# A minibinder for a Flavobacteriales DUF2007 domain-containing protein

The binder covers a mostly helical surface of the target, a DUF2007 domain-containing protein from Flavobacteriales. One helix offers nonpolar side chains flanked by charged and polar ones, and the target's C-terminal end lies alongside. All structures and binding effects described here are computed, not measured.

Target sequence: MSQFVTLHKFYNPVEAEMFKGRLISENIHAIILDQNTNYTIGTTFVDGLRLQIKEEDYKKAKEILENYLDNEE

Starting binder, 80 residues: LDEMERRVKERIMGDADYSPESKRMLLRMFRLFVDFLRKALKRGMSESDMEEYEYYAGILISYARRVRREDAAERRRRAQ

Folding the sequences together gives this model.
């Protein structure tokens, strides 16, 4: 049984979607959860967007995430 | 692909309308797009890969246009 775990929290929805696409290109199933689903209350931006992947893909997804974050210049 | 990557990065960095934060974010997201494209080209692009390419390119272009407009407007307000 595969369970989803949170890999990373994003505060930019476009960045979250782009990273999700990068994981999908590696055949990693990813979903994005908004902690205040469908509500646009002021607290939504503080809580962020959780990118979730299957537990079995965590190691590979984490490597991709770290490479992405380390290339910020 | 490498030449396109260089040209786009230079265009983003040289555009005075983007804030430094917007430039940083755009470059990060553009890297994700390039990495996706590089991977897809190596394995041979399928029809679904081409659909994903168009979708993500569209998202990135729309975001870039929006933040460029917003950053320029903010700069103008601050200059008053």
């Amino acid at each position: 049984m595969s369970q989803f775990v949170t890999l990373h929290k994003f505060y930019n929805p476009v960045e979250a979607e782009m990273f999700k696409g990068r994981l999908i290109s590696e055949n990693i199933h990813a979903i994005i959860l908004d902690q205040n689903t469908n509500y646009t209350i002021g607290t939504t931006f503080v809580d962020g967007l959780r990118l979730q992947i299957k537990e079995e893909d965590y190691k590979k997804a984490k490597e991709i995430l770290e490479n992405y974050l380390d290339n910020e210049e | 692909l490498d030449e396109m990557e260089r040209r786009v990065k230079e265009r983003i960095m040289g555009d005075a309308d983007y804030s430094p934060e917007s430039k940083r974010m755009l470059l990060r997201m553009f890297r994700l797009f390039v990495d996706f494209l590089r991977k897809a080209l190596k394995r041979g692009m399928s029809e679904s890969d081409m659909e994903e390419y168009e979708y993500y390119a569209g998202i990135l272009i729309s975001y870039a246009r929006r933040v460029r407009r917003e950053d320029a407007a903010e700069r103008r307000r601050r200059a008053q």

The binder's second helix runs across target E15, M18, R22, S25 and Y68, while its third helix meets the stretch from N12 to G21. Every edit is in the binder, and each mutant is compared with the parent, the best design up to that point.

## M29L

M29L gives a predicted gain and is carried forward. On the second helix, methionine lies against target V14, E15 and M18. Leucine keeps the last two, and binder L60 now reaches M18 as well. A shorter, less flexible hydrophobic side chain may let the two helices fit around M18 more closely.

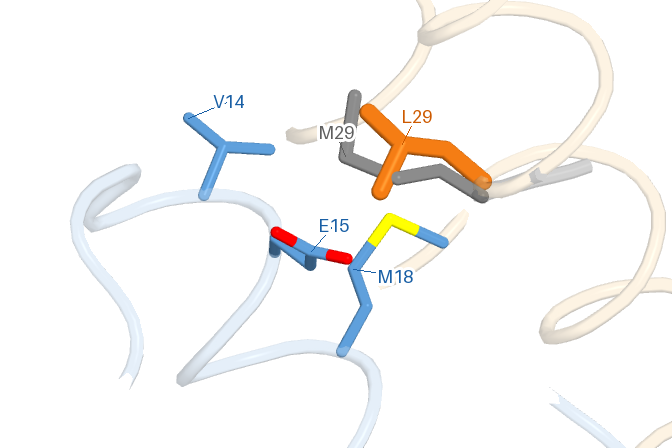
M29L beside target V14, E15 and M18, with the old side chain gray, the new one orange and target residues blue. Dashes in these pictures mark polar contacts in a single prediction; some don't hold up in repeat predictions, and the text doesn't count them.

## M25N

Predicted binding is weaker with M25N. One turn before position 29, the methionine rests against target E15, but with asparagine the complex cannot be modelled confidently. The short polar side chain probably cannot replace methionine's reach and nonpolar surface.

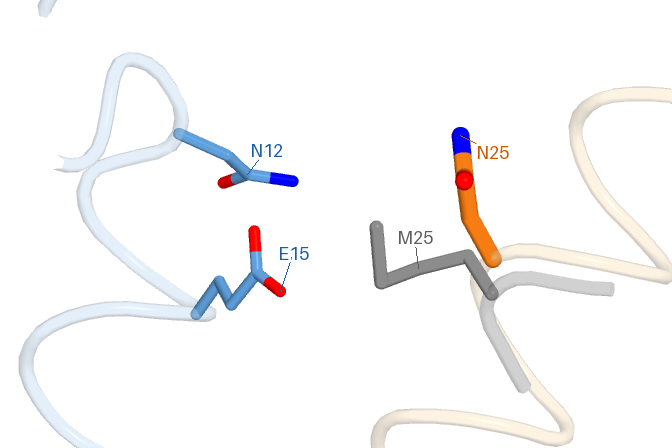
M25N near target N12 and E15.

## R28A

R28A causes a large predicted loss. In the parent, this second-helix arginine forms salt bridges with target E15 and E72, hydrogen-bonds to Y68, and packs against Y68 and E72. Alanine has neither the charge nor the length for these contacts, and no reliable binding arrangement emerges.

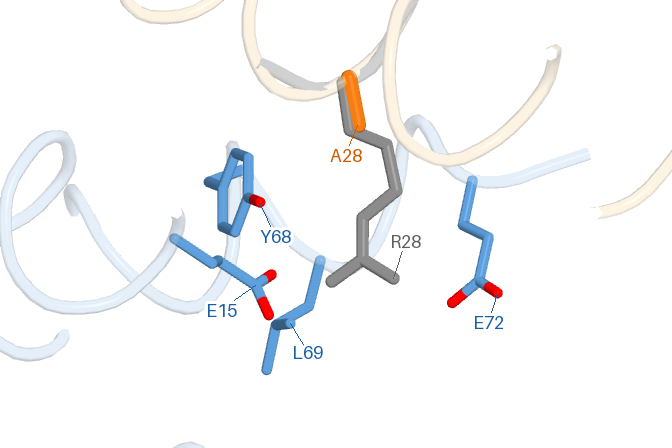
R28A laid onto the parent's pose, with target E15, Y68, L69 and E72.

## L29E

The L29E mutant ranks far worse, and its placement on the target is uncertain. Leucine here touches target E15 and M18. Glutamate would bring a negative charge next to both an acid and a nonpolar side chain, which likely explains why methionine and leucine suit the site better.

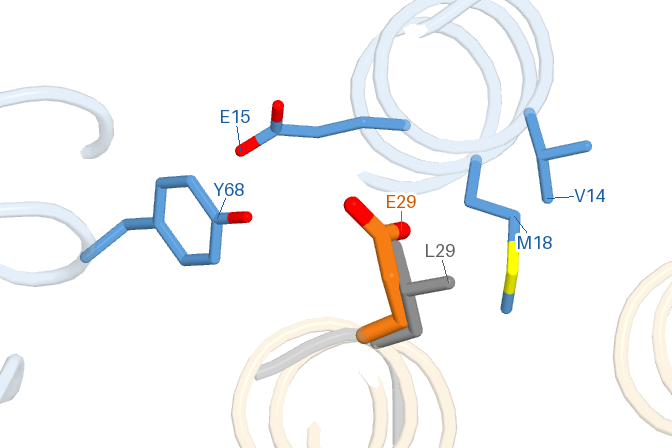
L29E overlaid on the parent's pose, with target V14, E15, M18 and Y68.

## R28Y

R28Y is predicted to be severely damaging, leaving no dependable model of the complex. Tyrosine is large and can hydrogen-bond, but it cannot replace arginine's salt bridges to target E15 and E72. Bulk alone does not seem to serve this position.

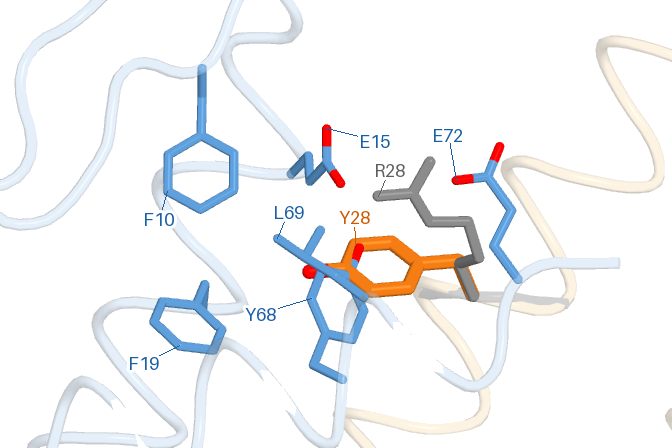
R28Y placed on the parent's pose among target F10, E15, F19, Y68, L69 and E72.

## R28H

R28H comes out far behind in the prediction, again without a trustworthy pose. Histidine is shorter than arginine and mostly uncharged at neutral pH. Together with alanine and tyrosine, it suggests that the site needs a long, positively charged side chain between the target's glutamates.

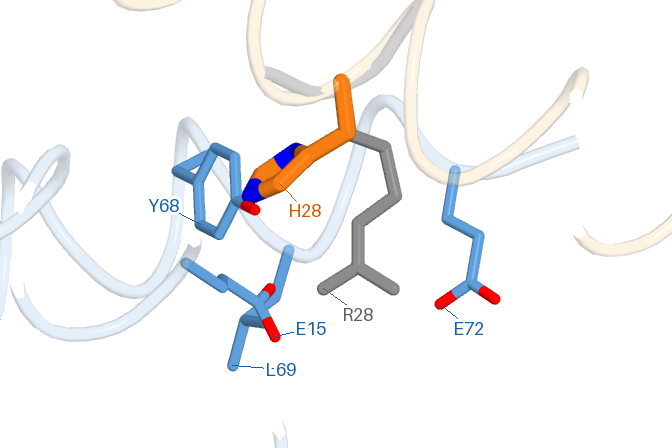
R28H superimposed on the parent's pose, with target E15, Y68, L69 and E72.

## L32V

Predicted binding is much weaker with L32V. The leucine sits mid-interface on the second helix, against target M18, F19, R22 and Y68. With valine, the binder's position is no longer well defined. Valine is shorter and less favorable in helices, so it may both underfill the site and unsettle the backbone.

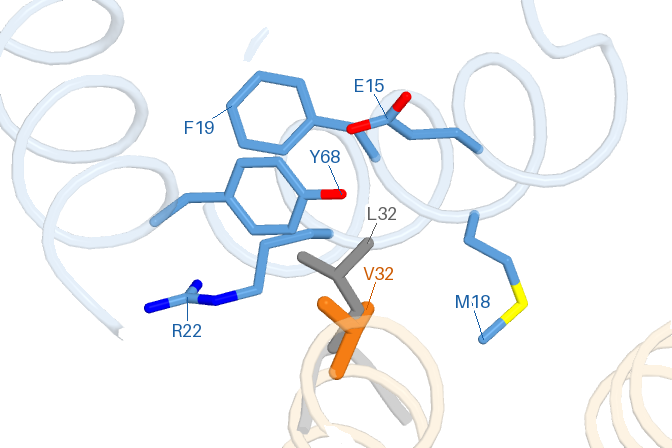
L32V among target E15, M18, F19, R22 and Y68.

## L60E

L60E brings a large predicted loss. From the third helix, the leucine covers part of target M18, whereas the glutamate mutant has no credible docked arrangement. As at position 29, burying a charge beside this methionine is a plausible cost.

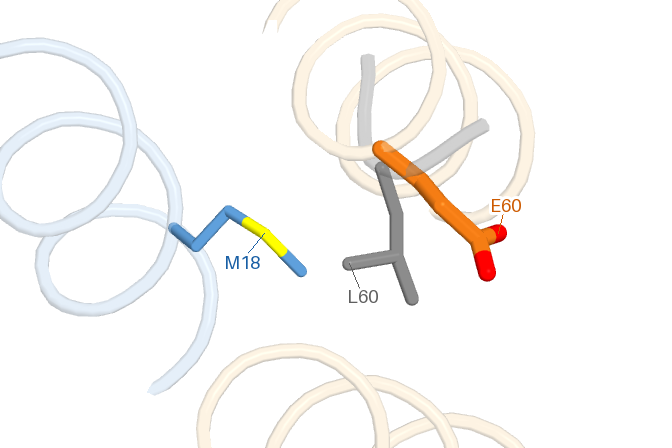
L60E laid onto the parent's pose next to target M18.

## Y56L

Y56L is predicted to be advantageous and joins the parent. Tyrosine on the third helix spreads over target E17, M18 and G21, while leucine touches only M18. Other binder residues gain contacts, however: F33 with M18, I59 with E17, and R43 with S25. Removing the bulky ring may let its neighbors settle onto the target.

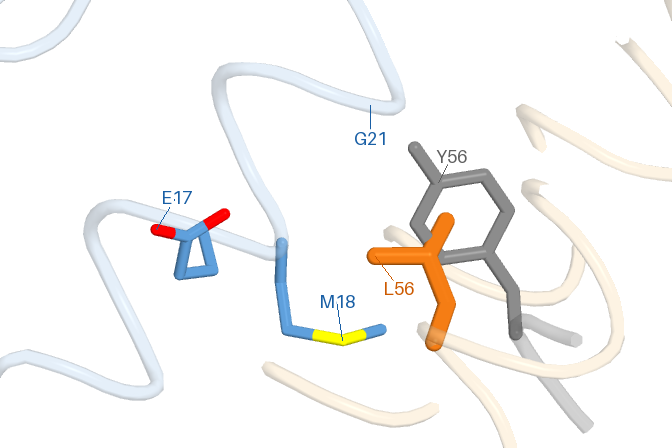
Y56L facing target E17, M18 and G21.

## M13R

The M13R mutant ranks better and becomes the parent. On the first helix, methionine makes no persistent contact with the target. Arginine forms a salt bridge with the terminal E73, and binder L27 also comes to rest against that residue. Positive charge plausibly suits this acidic tail, although chain ends tend to be mobile.

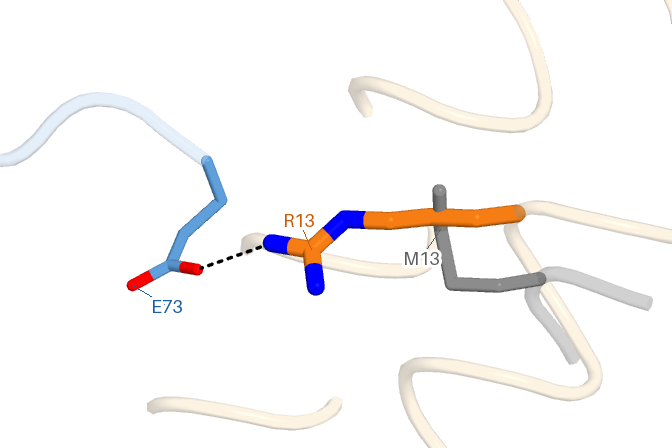
M13R and target E73.

## L32V with R13 and L56 present

In this parent too, L32V is predicted to be highly damaging. Valine retains leucine's contacts with target M18, R22 and Y68 but misses F19. The binder also loses the R13 salt bridge to E73 and the L60 contact with M18. This supports the idea that leucine's extra length fills the site and helps seat the whole binder.

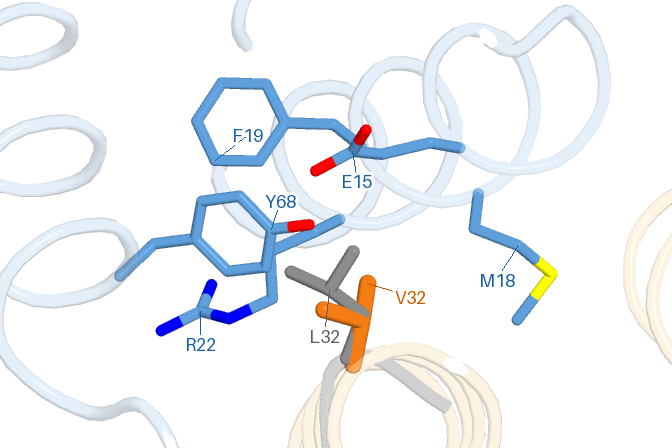
L32V in the updated parent, surrounded by target E15, M18, F19, R22 and Y68.

## L56R

L56R comes out behind in the prediction. Where leucine touches just target M18, arginine packs against E17, M18 and G21, forms a salt bridge with E17 and hydrogen-bonds to its backbone. Yet binder L27, R43 and L60 lose their packing on E73, S25 and M18, respectively. Like tyrosine, a large side chain here may make its own contacts at the expense of the overall fit.

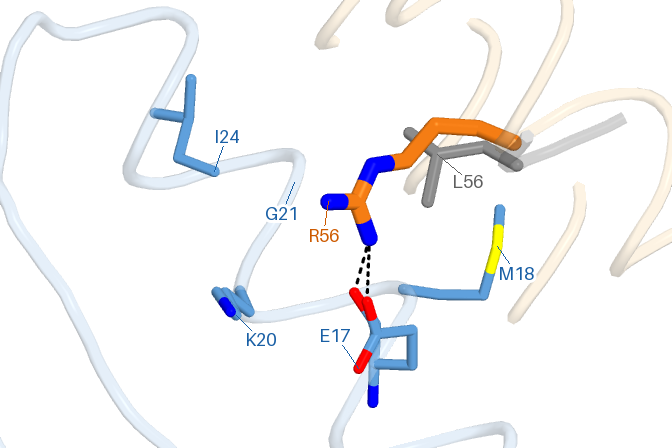
L56R with target E17, M18, K20, G21 and I24.

## D35Q

D35Q is predicted to be tolerated, ranking about level with the parent, which keeps D35. This second-helix aspartate lies against target R22 and forms a salt bridge with it. Glutamine preserves the packing and makes a hydrogen bond instead, so a neutral polar partner appears sufficient.

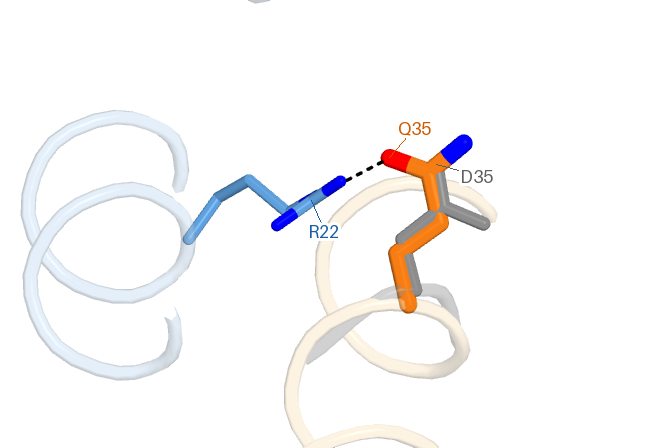
D35Q opposite target R22.

## D35V

With D35V, predicted binding is weaker. Valine still touches target R22 but offers neither a salt bridge nor a hydrogen bond, and binder R43 loses its packing against S25. Given the result with glutamine, the missing polar interaction is a likelier cause than the missing charge alone.

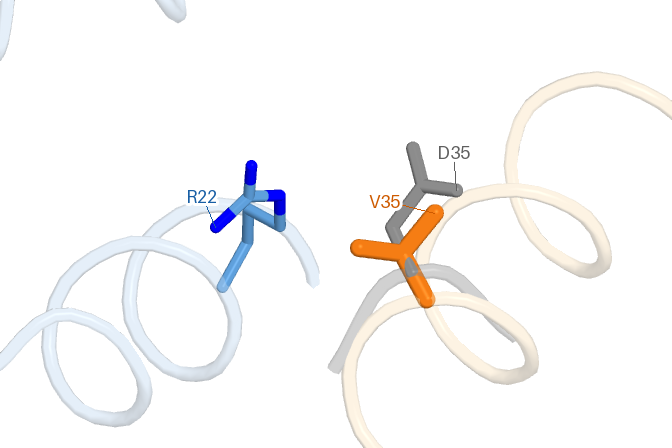
D35V beside target R22.

## R31Q

R31Q results in a predicted loss. Arginine on the second helix leans on target N71, which glutamine only grazes, and binder L27 loses contact with E73. Arginine's length, and perhaps its charge, may help hold the target's acidic end alongside the binder.

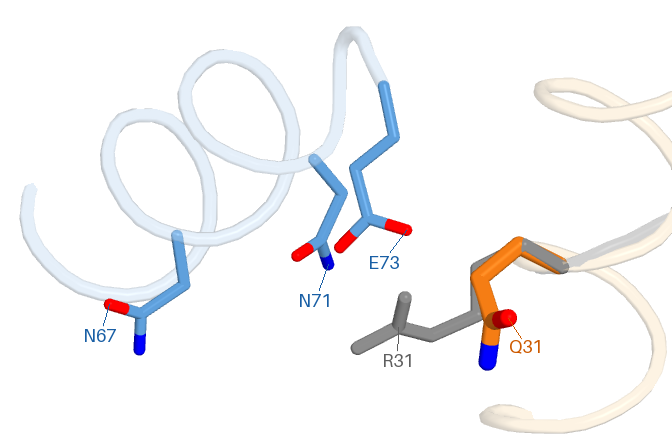
R31Q near target N67, N71 and E73.

## F36Y

The F36Y mutant ranks far worse. Both rings lie against target S25 from the second helix, and the only contact lost is between binder L60 and target M18. The added hydroxyl may be hard to accommodate, but the contacts do not explain so large a drop.

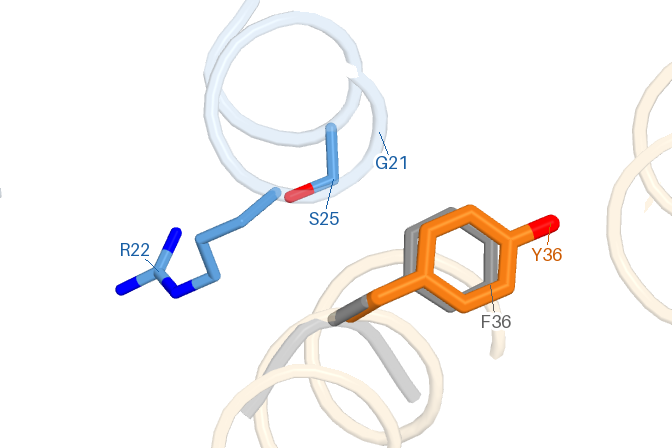
F36Y with target G21, R22 and S25.

## A40T

A40T comes out ahead in the prediction and is kept. Alanine, one turn beyond F36, has no lasting contact with the target, while threonine reaches S25. The slightly larger side chain probably fills a small gap at the edge of the interface.

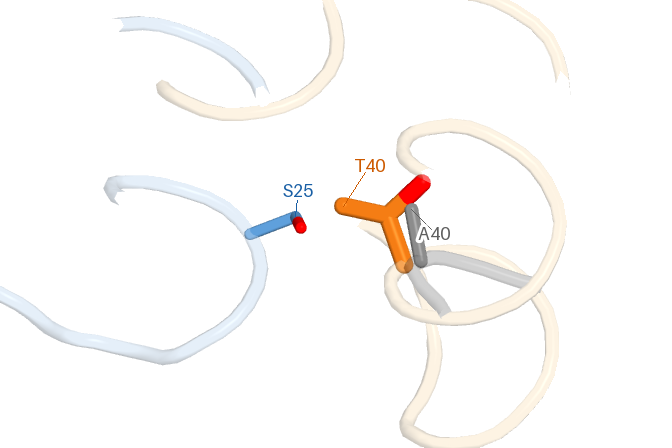
A40T next to target S25.

## L56A

Predicted binding is weaker for L56A. In the current parent, leucine covers target M18 and G21, whereas alanine hardly reaches M18. A new hydrogen bond from binder R31 to target N67 does not make up the difference. With tyrosine and arginine also ranking below leucine, a medium-sized nonpolar side chain seems the best fit.

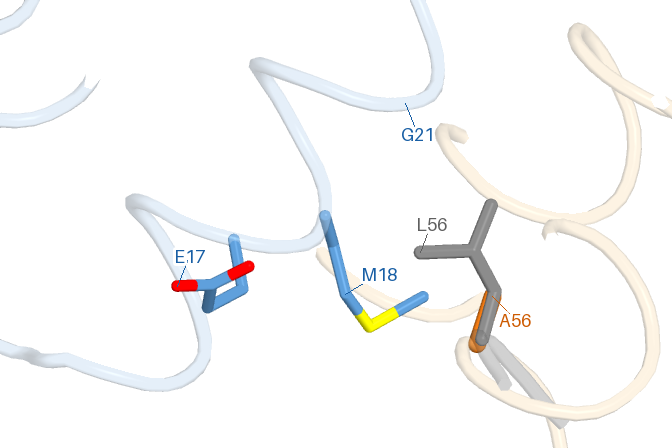
L56A facing target E17, M18 and G21.

## The final design

The best design overall carries M13R+M29L+A40T+Y56L. It ranks far better than the starting binder, and its interface is predicted with confidence. The contacts of binder R13 and L27 with target E73 are absent from this model, so the explanation for M13R remains tentative.

Final sequence: LDEMERRVKERIRGDADYSPESKRMLLRLFRLFVDFLRKTLKRGMSESDMEEYEYLAGILISYARRVRREDAAERRRRAQ

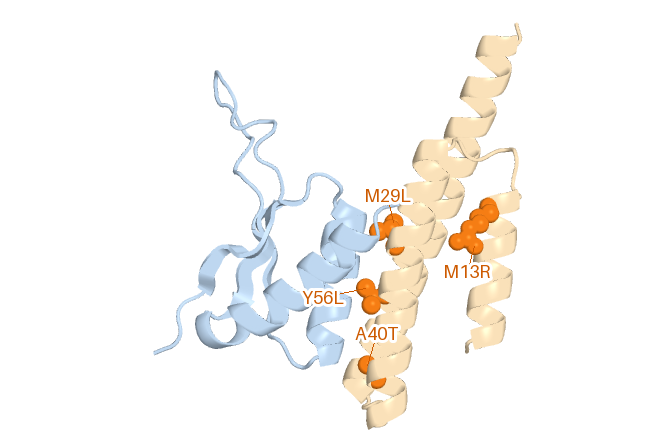
The final complex, with the target pale blue, the binder pale orange and the side chains that differ from the start as orange spheres.

## What this target wants from a binder

The predictions favor a nonpolar cluster around target M18, supplied by binder L29, L32, F33, L56, I59 and L60. Leucine is the best residue tried at 29, 32, 56 and 60, and at 32 it also reaches target F19 and Y68. Glutamate at 29 or 60 and valine at 32 are strongly disfavored. At 56, both bulkier and smaller side chains fare worse, even when they make more contacts.

Around that cluster, the predictions favor arginine at binder position 28, facing target E15, Y68 and E72, where every replacement tried is very costly. They also prefer arginine at 13 and 31 near the acidic tail, and methionine over asparagine at 25. Position 35 does best with a polar partner for target R22, either aspartate or glutamine, rather than valine. Beside target S25, the preferred residues are threonine at 40 and phenylalanine at 36, where tyrosine is one to avoid.